The binder covers a mostly helical face of its target, an HK97 gp10 family phage protein from Streptomyces. Hydrophobic side chains from helices and neighboring strands form a patch there, bordered by arginines and acidic residues.

Target sequence: MPTYETLPRFNNDLDRLTSEQRRRFRQTVTAFVEDLRTGRFRAGLRVKRVQRAPGVYELTWSMGTGPAGRATWEYGPEHRPGTPHVIWRRIGTHDILTGP

Starting design, a 63-residue minibinder: MNVESKSALILLGFAMSGGDVEEALEEIEELMKKHGVKPSKELIKEYREFRESARERRRRASQ

This is the structural model for those sequences.
Amino acid sequence: MPTYETLPRFNNDLDRLTSEQRRRFRQTVTAFVEDLRTGRFRAGLRVKRVQRAPGVYELTWSMGTGPAGRATWEYGPEHRPGTPHVIWRRIGTHDILTGP
Amino acid sequence: MNVESKSALILLGFAMSGGDVEEALEEIEELMKKHGVKPSKELIKEYREFRESARERRRRASQ
């Protein structure tokens, strides 16, 4: 299982989501963790690099109604060799990409 | 952070790293009691979904 942490900005971003949006994100994280084991992310996650922020990645998920959700992360120093360490940076809509 | 966001972080930790879903849910219930709040319908739905996900993970791991 991967290790992780969240930045204070990510925690503040969470406060802006509804309970349903947060729930859908956690469902998405389950799929993300499965794919992280191989580094091959399923197409539905739309994982890609954030071009203006080297080392930062984004994923996309359905928040139900409204615009798609976006979350950004980076890999940090591994706590255990061979186990990814994920630092969650931002969560929200496309608007987070102005400060990924 | 509000109580709902703190609960979301506890459940995110379970989704990321696994562990005992019942312990995560107990932690959330204690947080709710401390703040005098009852679980919302949405949170109860999420409890059910997490229990199902945990059962599926154990099932796949034992195969």
């Amino acid at each position: 299982m991967p290790t992780y942490e969240t930045l204070p900005r990510f925690n503040n971003d969470l406060d802006r989501l509804t309970s349903e949006q947060r729930r859908r994100f956690r469902q998405t994280v389950t799929a993300f963790v499965e794919d992280l084991r191989t580094g091959r992310f399923r197409a539905g996650l739309r994982v890609k690099r954030v071009q203006r922020a080297p080392g930062v990645y984004e994923l996309t998920w359905s928040m139900g109604t409204g615009p798609a959700g976006r979350a950004t992360w980076e890999y940090g120093p591994e706590h255990r060799p061979g186990t990814p360490h994920v630092i969650w940076r931002r969560i929200g809509t496309h608007d987070i990409l102005t400060g990924p | 952070m509000n109580v709902e966001s703190k609960s979301a972080l506890i459940l995110l930790g379970f989704a990321m790293s696994g562990g005992d879903v019942e312990e995560a849910l107990e932690e959330i219930e204690e947080l709710m009691k401390k703040h005098g709040v009852k679980p919302s319908k949405e949170l109860i739905k999420e409890y059910r979904e997490f229990r199902e996900s945990a059962r599926e993970r154990r099932r796949r791991a034992s195969q």

All structures and outcomes here come from computation, and none from experiment. The binder's first helix lies along the patch, while its third helix meets target R23, R26 and E34. Each variant is made from and compared with the parent, the best design so far.

The S17A variant is predicted to engage the target less strongly than the parent. Binder S17, in the first helix, hydrogen-bonds to the backbone of target P2. Alanine lacks the hydroxyl, but the variant cannot be placed reliably on the target, so the missing bond is not established as the cause.

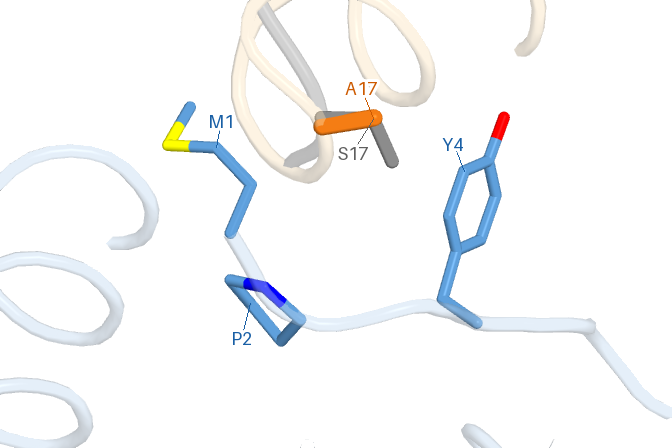
S17A is shown near target M1, P2 and Y4, with the old side chain gray, the new one orange and target residues blue. Dashes in these pictures mark polar contacts in a single prediction; the discussion ignores those that don't recur across predictions.

For A8D, the prediction is weakened binding. Binder A8, in the first helix, rests against target R22. Aspartate could in principle pair with arginine, yet no dependable complex emerges. Stripping water from a carboxylate in such close quarters may cost more than pairing returns.

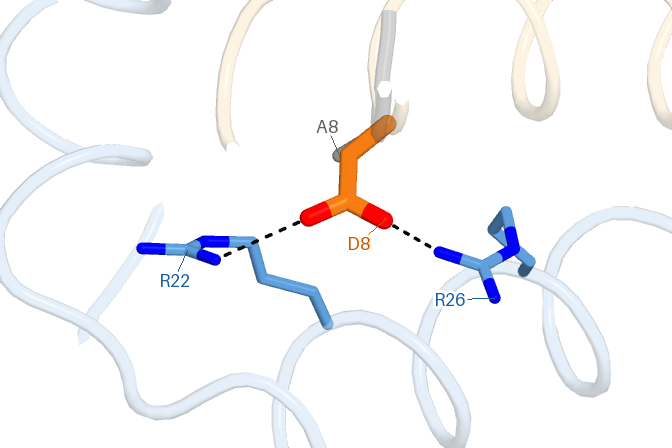
A8D is shown with target R22 and R26.

A8S makes about no difference to modelled complex formation, and the parent stays. Serine keeps the contact with target R22 and adds a hydrogen bond to target R26, while binder E4 loses its salt bridge to R22. The gain and loss may offset each other.

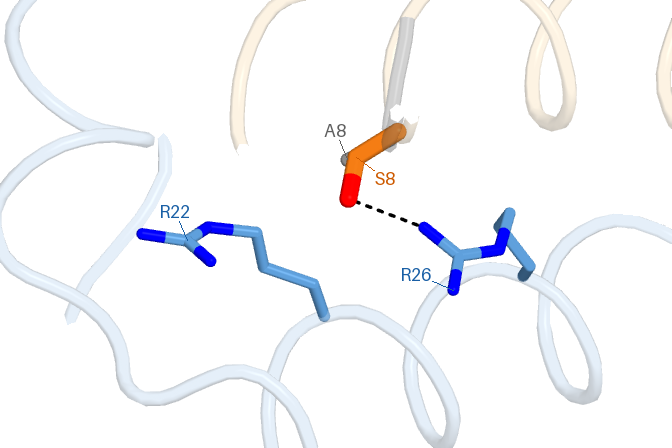
A8S is shown with target R22 and R26.

The computed verdict on E49D is essentially unchanged binding. Binder E49, in the third helix, forms a salt bridge with target R23, whereas the shorter aspartate makes no lasting contact. That bridge therefore appears dispensable. The mutation is not kept.

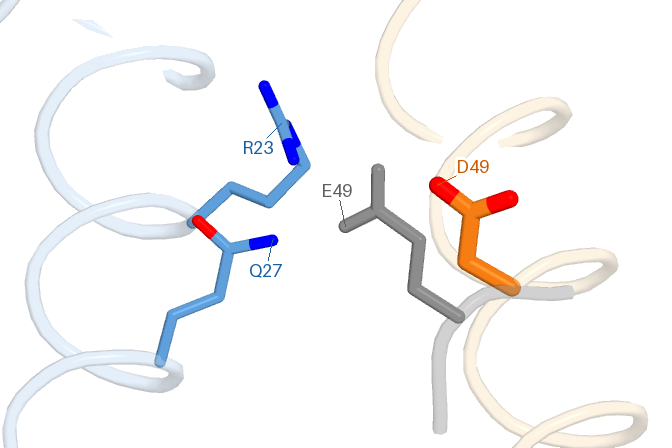
E49D is shown with target R23 and Q27.

The S17G variant is expected to bind about as strongly as the parent, which it does not replace. Glycine gives up the hydrogen bond to target P2 and only grazes target M1, and binder M16 loses contact with target F32. The bond thus seems unnecessary, suggesting that alanine's trouble lies in presenting a nonpolar group here, or in lacking glycine's flexibility.

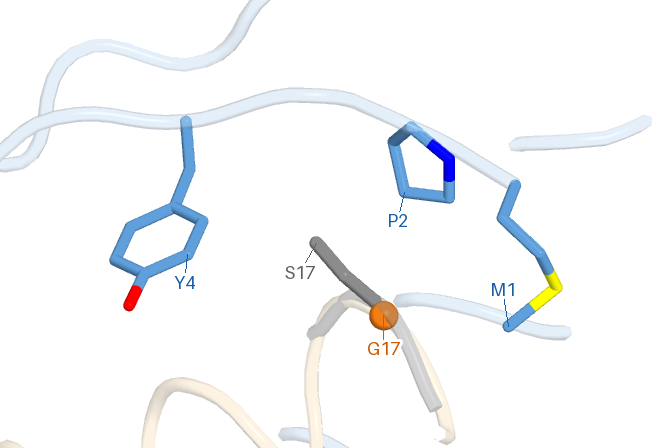
S17G is shown near target M1, P2 and Y4.

With E46M, predicted binding is weakened. Binder E46, in the third helix, lies against target R23 and forms a salt bridge with target R26. Methionine offers length without charge, so losing the attraction to these arginines is a plausible cause, though the variant's placement is uncertain.

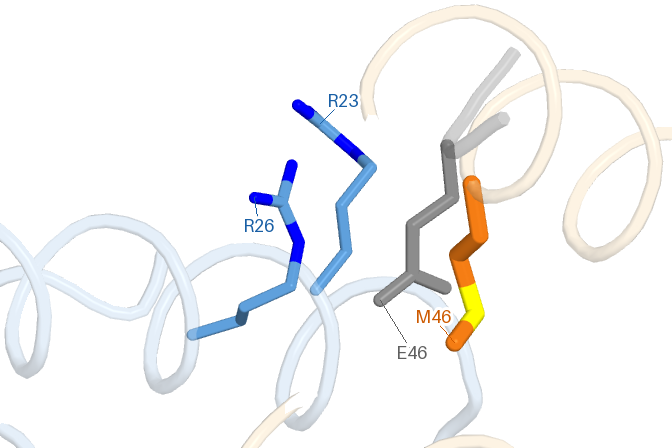
E46M is shown with target R23 and R26.

G13V brings a large loss in modelled complex formation. Binder G13, in the first helix, only brushes target Y4, and the valine variant has no well-defined binding mode. Glycine probably allows a close approach that a branched side chain blocks.

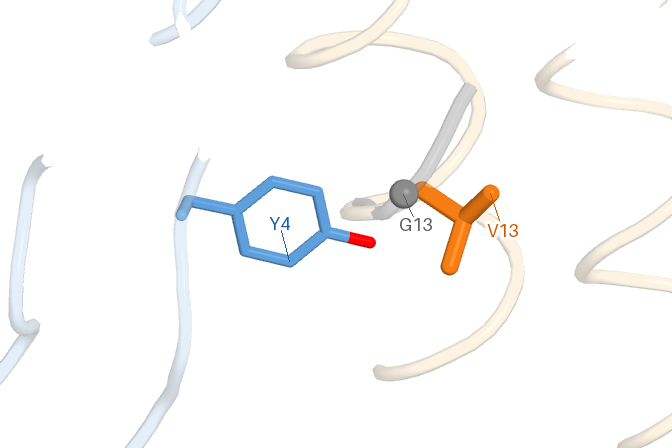
G13V is shown beside target Y4.

The verdict on S17M is reduced predicted binding. A long nonpolar chain replaces the hydroxyl that bonds to target P2, and its contacts cannot be assigned with confidence. Taken with alanine and glycine, this suggests that the position accepts a small polar side chain or none, but disfavors hydrophobic ones.

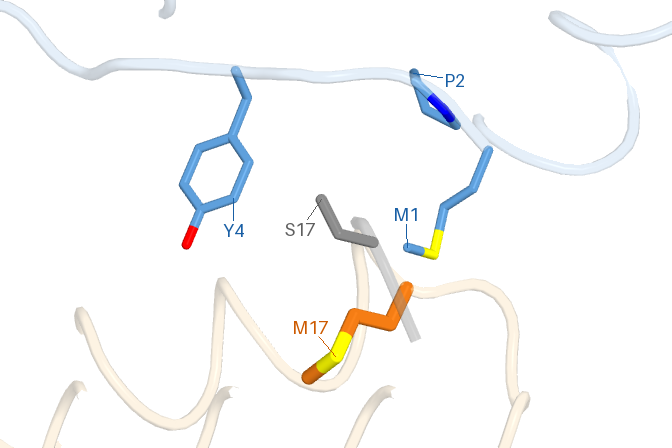
S17M is shown near target M1, P2 and Y4.

The M16S variant is predicted to hold the target less strongly than the parent. Binder M16 reaches from the first helix into a pocket lined by target P2, Y4, V29, F32, V33, V86 and W88. No reliable arrangement is found with serine, which is presumably too short and polar to fill this hydrophobic space.

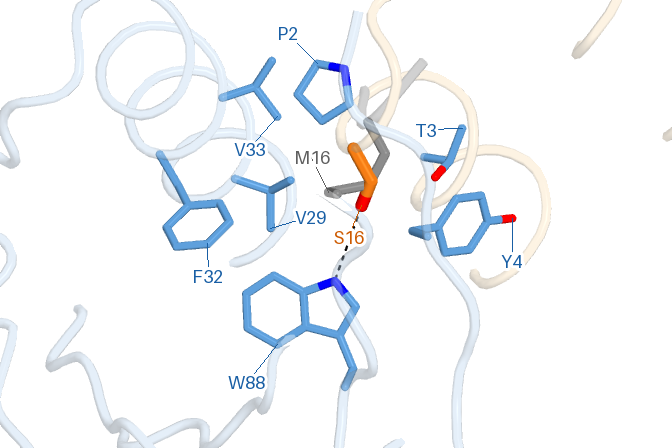
M16S is shown among target P2, Y4, V29, F32, V33 and W88.

For L12W, the modelled result is weaker binding. Binder L12, in the first helix, sits against target F10 and V29 in the hydrophobic patch. Tryptophan is also hydrophobic, but its rigid rings are probably too bulky for the site. Where this variant sits remains unresolved.

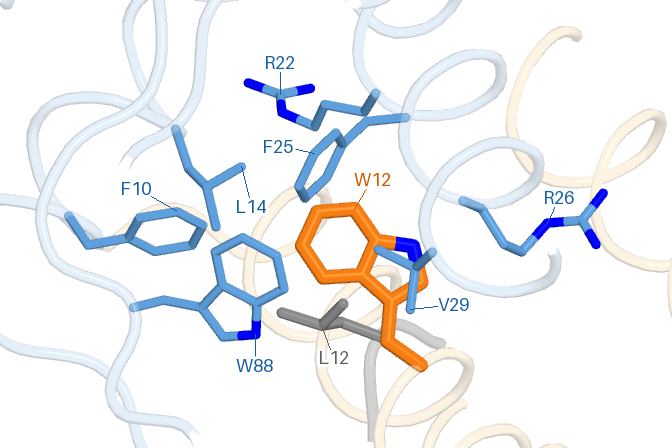
L12W is shown among target F10, L14, F25, R26, V29 and W88.

F50N leads to a loss in predicted complex formation. Binder F50, in the third helix, leans on target R26, and an aromatic ring makes a good partner for arginine. Asparagine, which yields no trustworthy complex, likely removes that broad surface and may also destabilize the helix.

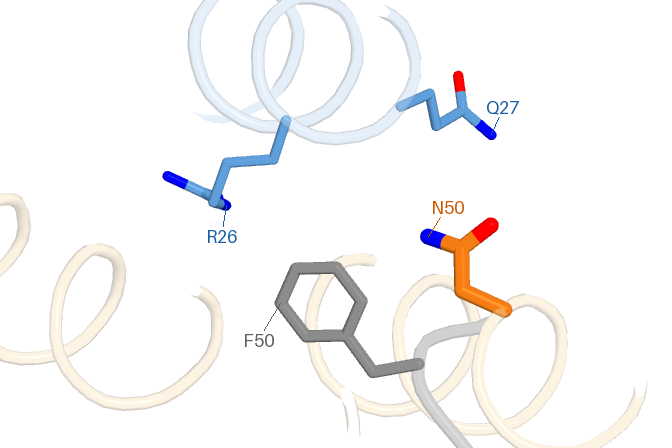
F50N is shown near target R26 and Q27, with the variant laid onto the parent's pose.

The computed verdict on M16V is greatly reduced binding. Valine is nonpolar, but probably cannot follow methionine toward target V86 and W88, and its branching suits a helix poorly. Although the new contacts are uncertain, hydrophobicity alone appears insufficient for this pocket.

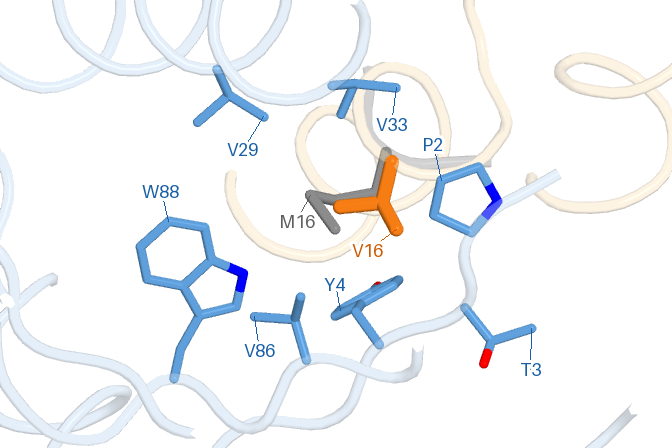
M16V is shown among target P2, Y4, V29, V33, V86 and W88.

The L12I variant is predicted to engage the target more strongly, and it becomes the parent. Where leucine meets target F10 and V29, isoleucine meets target L14, F25 and R26, and binder N2 gains a hydrogen bond to target D15. Isoleucine has the same volume as leucine, so its shape seems to fit better without adding the bulk of tryptophan.

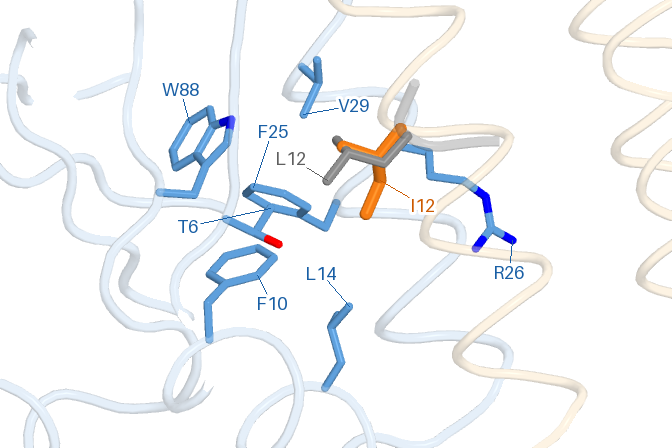
L12I is shown among target F10, L14, F25, R26 and V29.

With M16H added to the L12I parent, expected binding is sharply weakened. Histidine brings a rigid, polar ring to the position where methionine nestles among target Y4, V29, W88 and their neighbors, and no convincing complex results. All three replacements are consistent with a pocket that prefers a long, flexible, nonpolar chain.

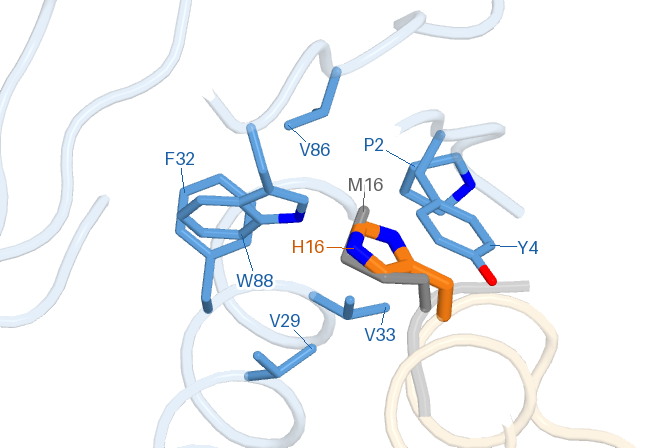
M16H is shown among target P2, Y4, V29, F32, V33, V86 and W88.

R51L brings a large gain in modelled complex formation and joins L12I in the parent. Neither arginine nor leucine at this third-helix position keeps any contact with the target. Elsewhere, binder S5 gains contact with target L14 and hydrogen bonds to the backbone of L14 and D15. Binder E46 loses its packing against target R23 and R26, and binder E49 its salt bridge to R23. These shifts do not clearly explain the gain. Leucine may act indirectly, by steadying the binder's fold or adjusting how its helices sit.

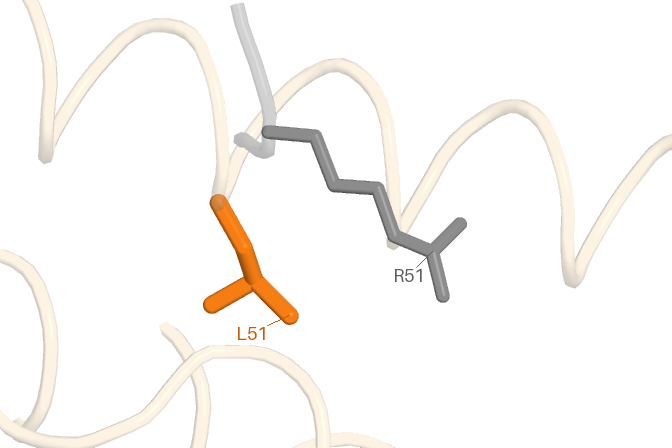
R51L is shown on the binder, with no target residue close enough to be drawn.

The verdict on S5N is reduced predicted binding, so serine stays. Binder S5, early in the first helix, tucks against target L14 and D15, hydrogen-bonding to their backbone and to the side chains of target D15 and R22. Asparagine keeps the packing and the D15 side-chain bond, but trades the other bonds for one to the backbone of target N11. Binder N2 also loses its bonds to D15, although binder I12 gains contact with target L14. The larger amide seems to disrupt a network that fits serine closely.

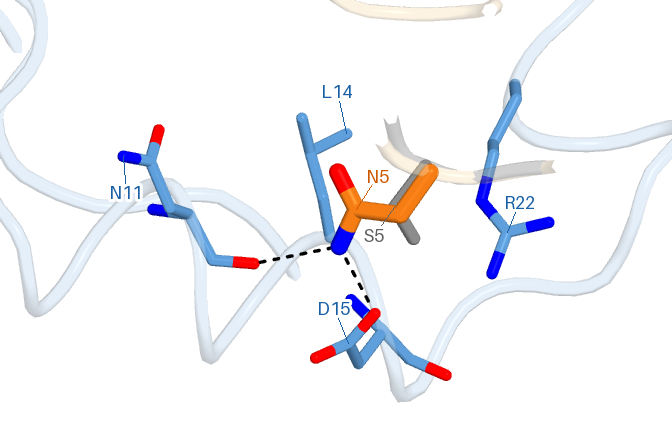
S5N is shown with target N11, L14, D15 and R22.

The best design overall carries L12I and R51L. It is predicted to bind far better than the starting design, and its interface is modelled with confidence.

Final sequence: MNVESKSALILIGFAMSGGDVEEALEEIEELMKKHGVKPSKELIKEYREFLESARERRRRASQ

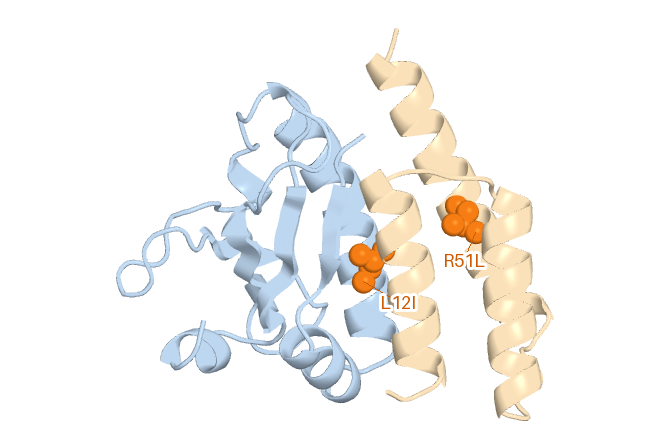
The whole final complex is shown with the target pale blue, the binder pale orange and the side chains from L12I and R51L as orange spheres.

Against this target, the predictions favor a first helix with closely fitted hydrophobic side chains: methionine at binder position 16 for the pocket around target Y4 and W88, and isoleucine at 12 against target F25. Small residues suit the positions around them, with glycine at 13, alanine or serine at 8, serine or glycine at 17, and serine at 5 to bond with target L14, D15 and R22. On the third helix, they favor glutamate at 46 and phenylalanine at 50 as partners for target R26, along with leucine at 51, outside the interface. The salt bridge from binder position 49 appears optional.

The changes to avoid, by the same predictions, are shorter or polar residues at 16, added bulk at 5, 12 or 13, a negative charge at 8, nonpolar side chains at 17, and removal of the acid at 46 or the aromatic ring at 50.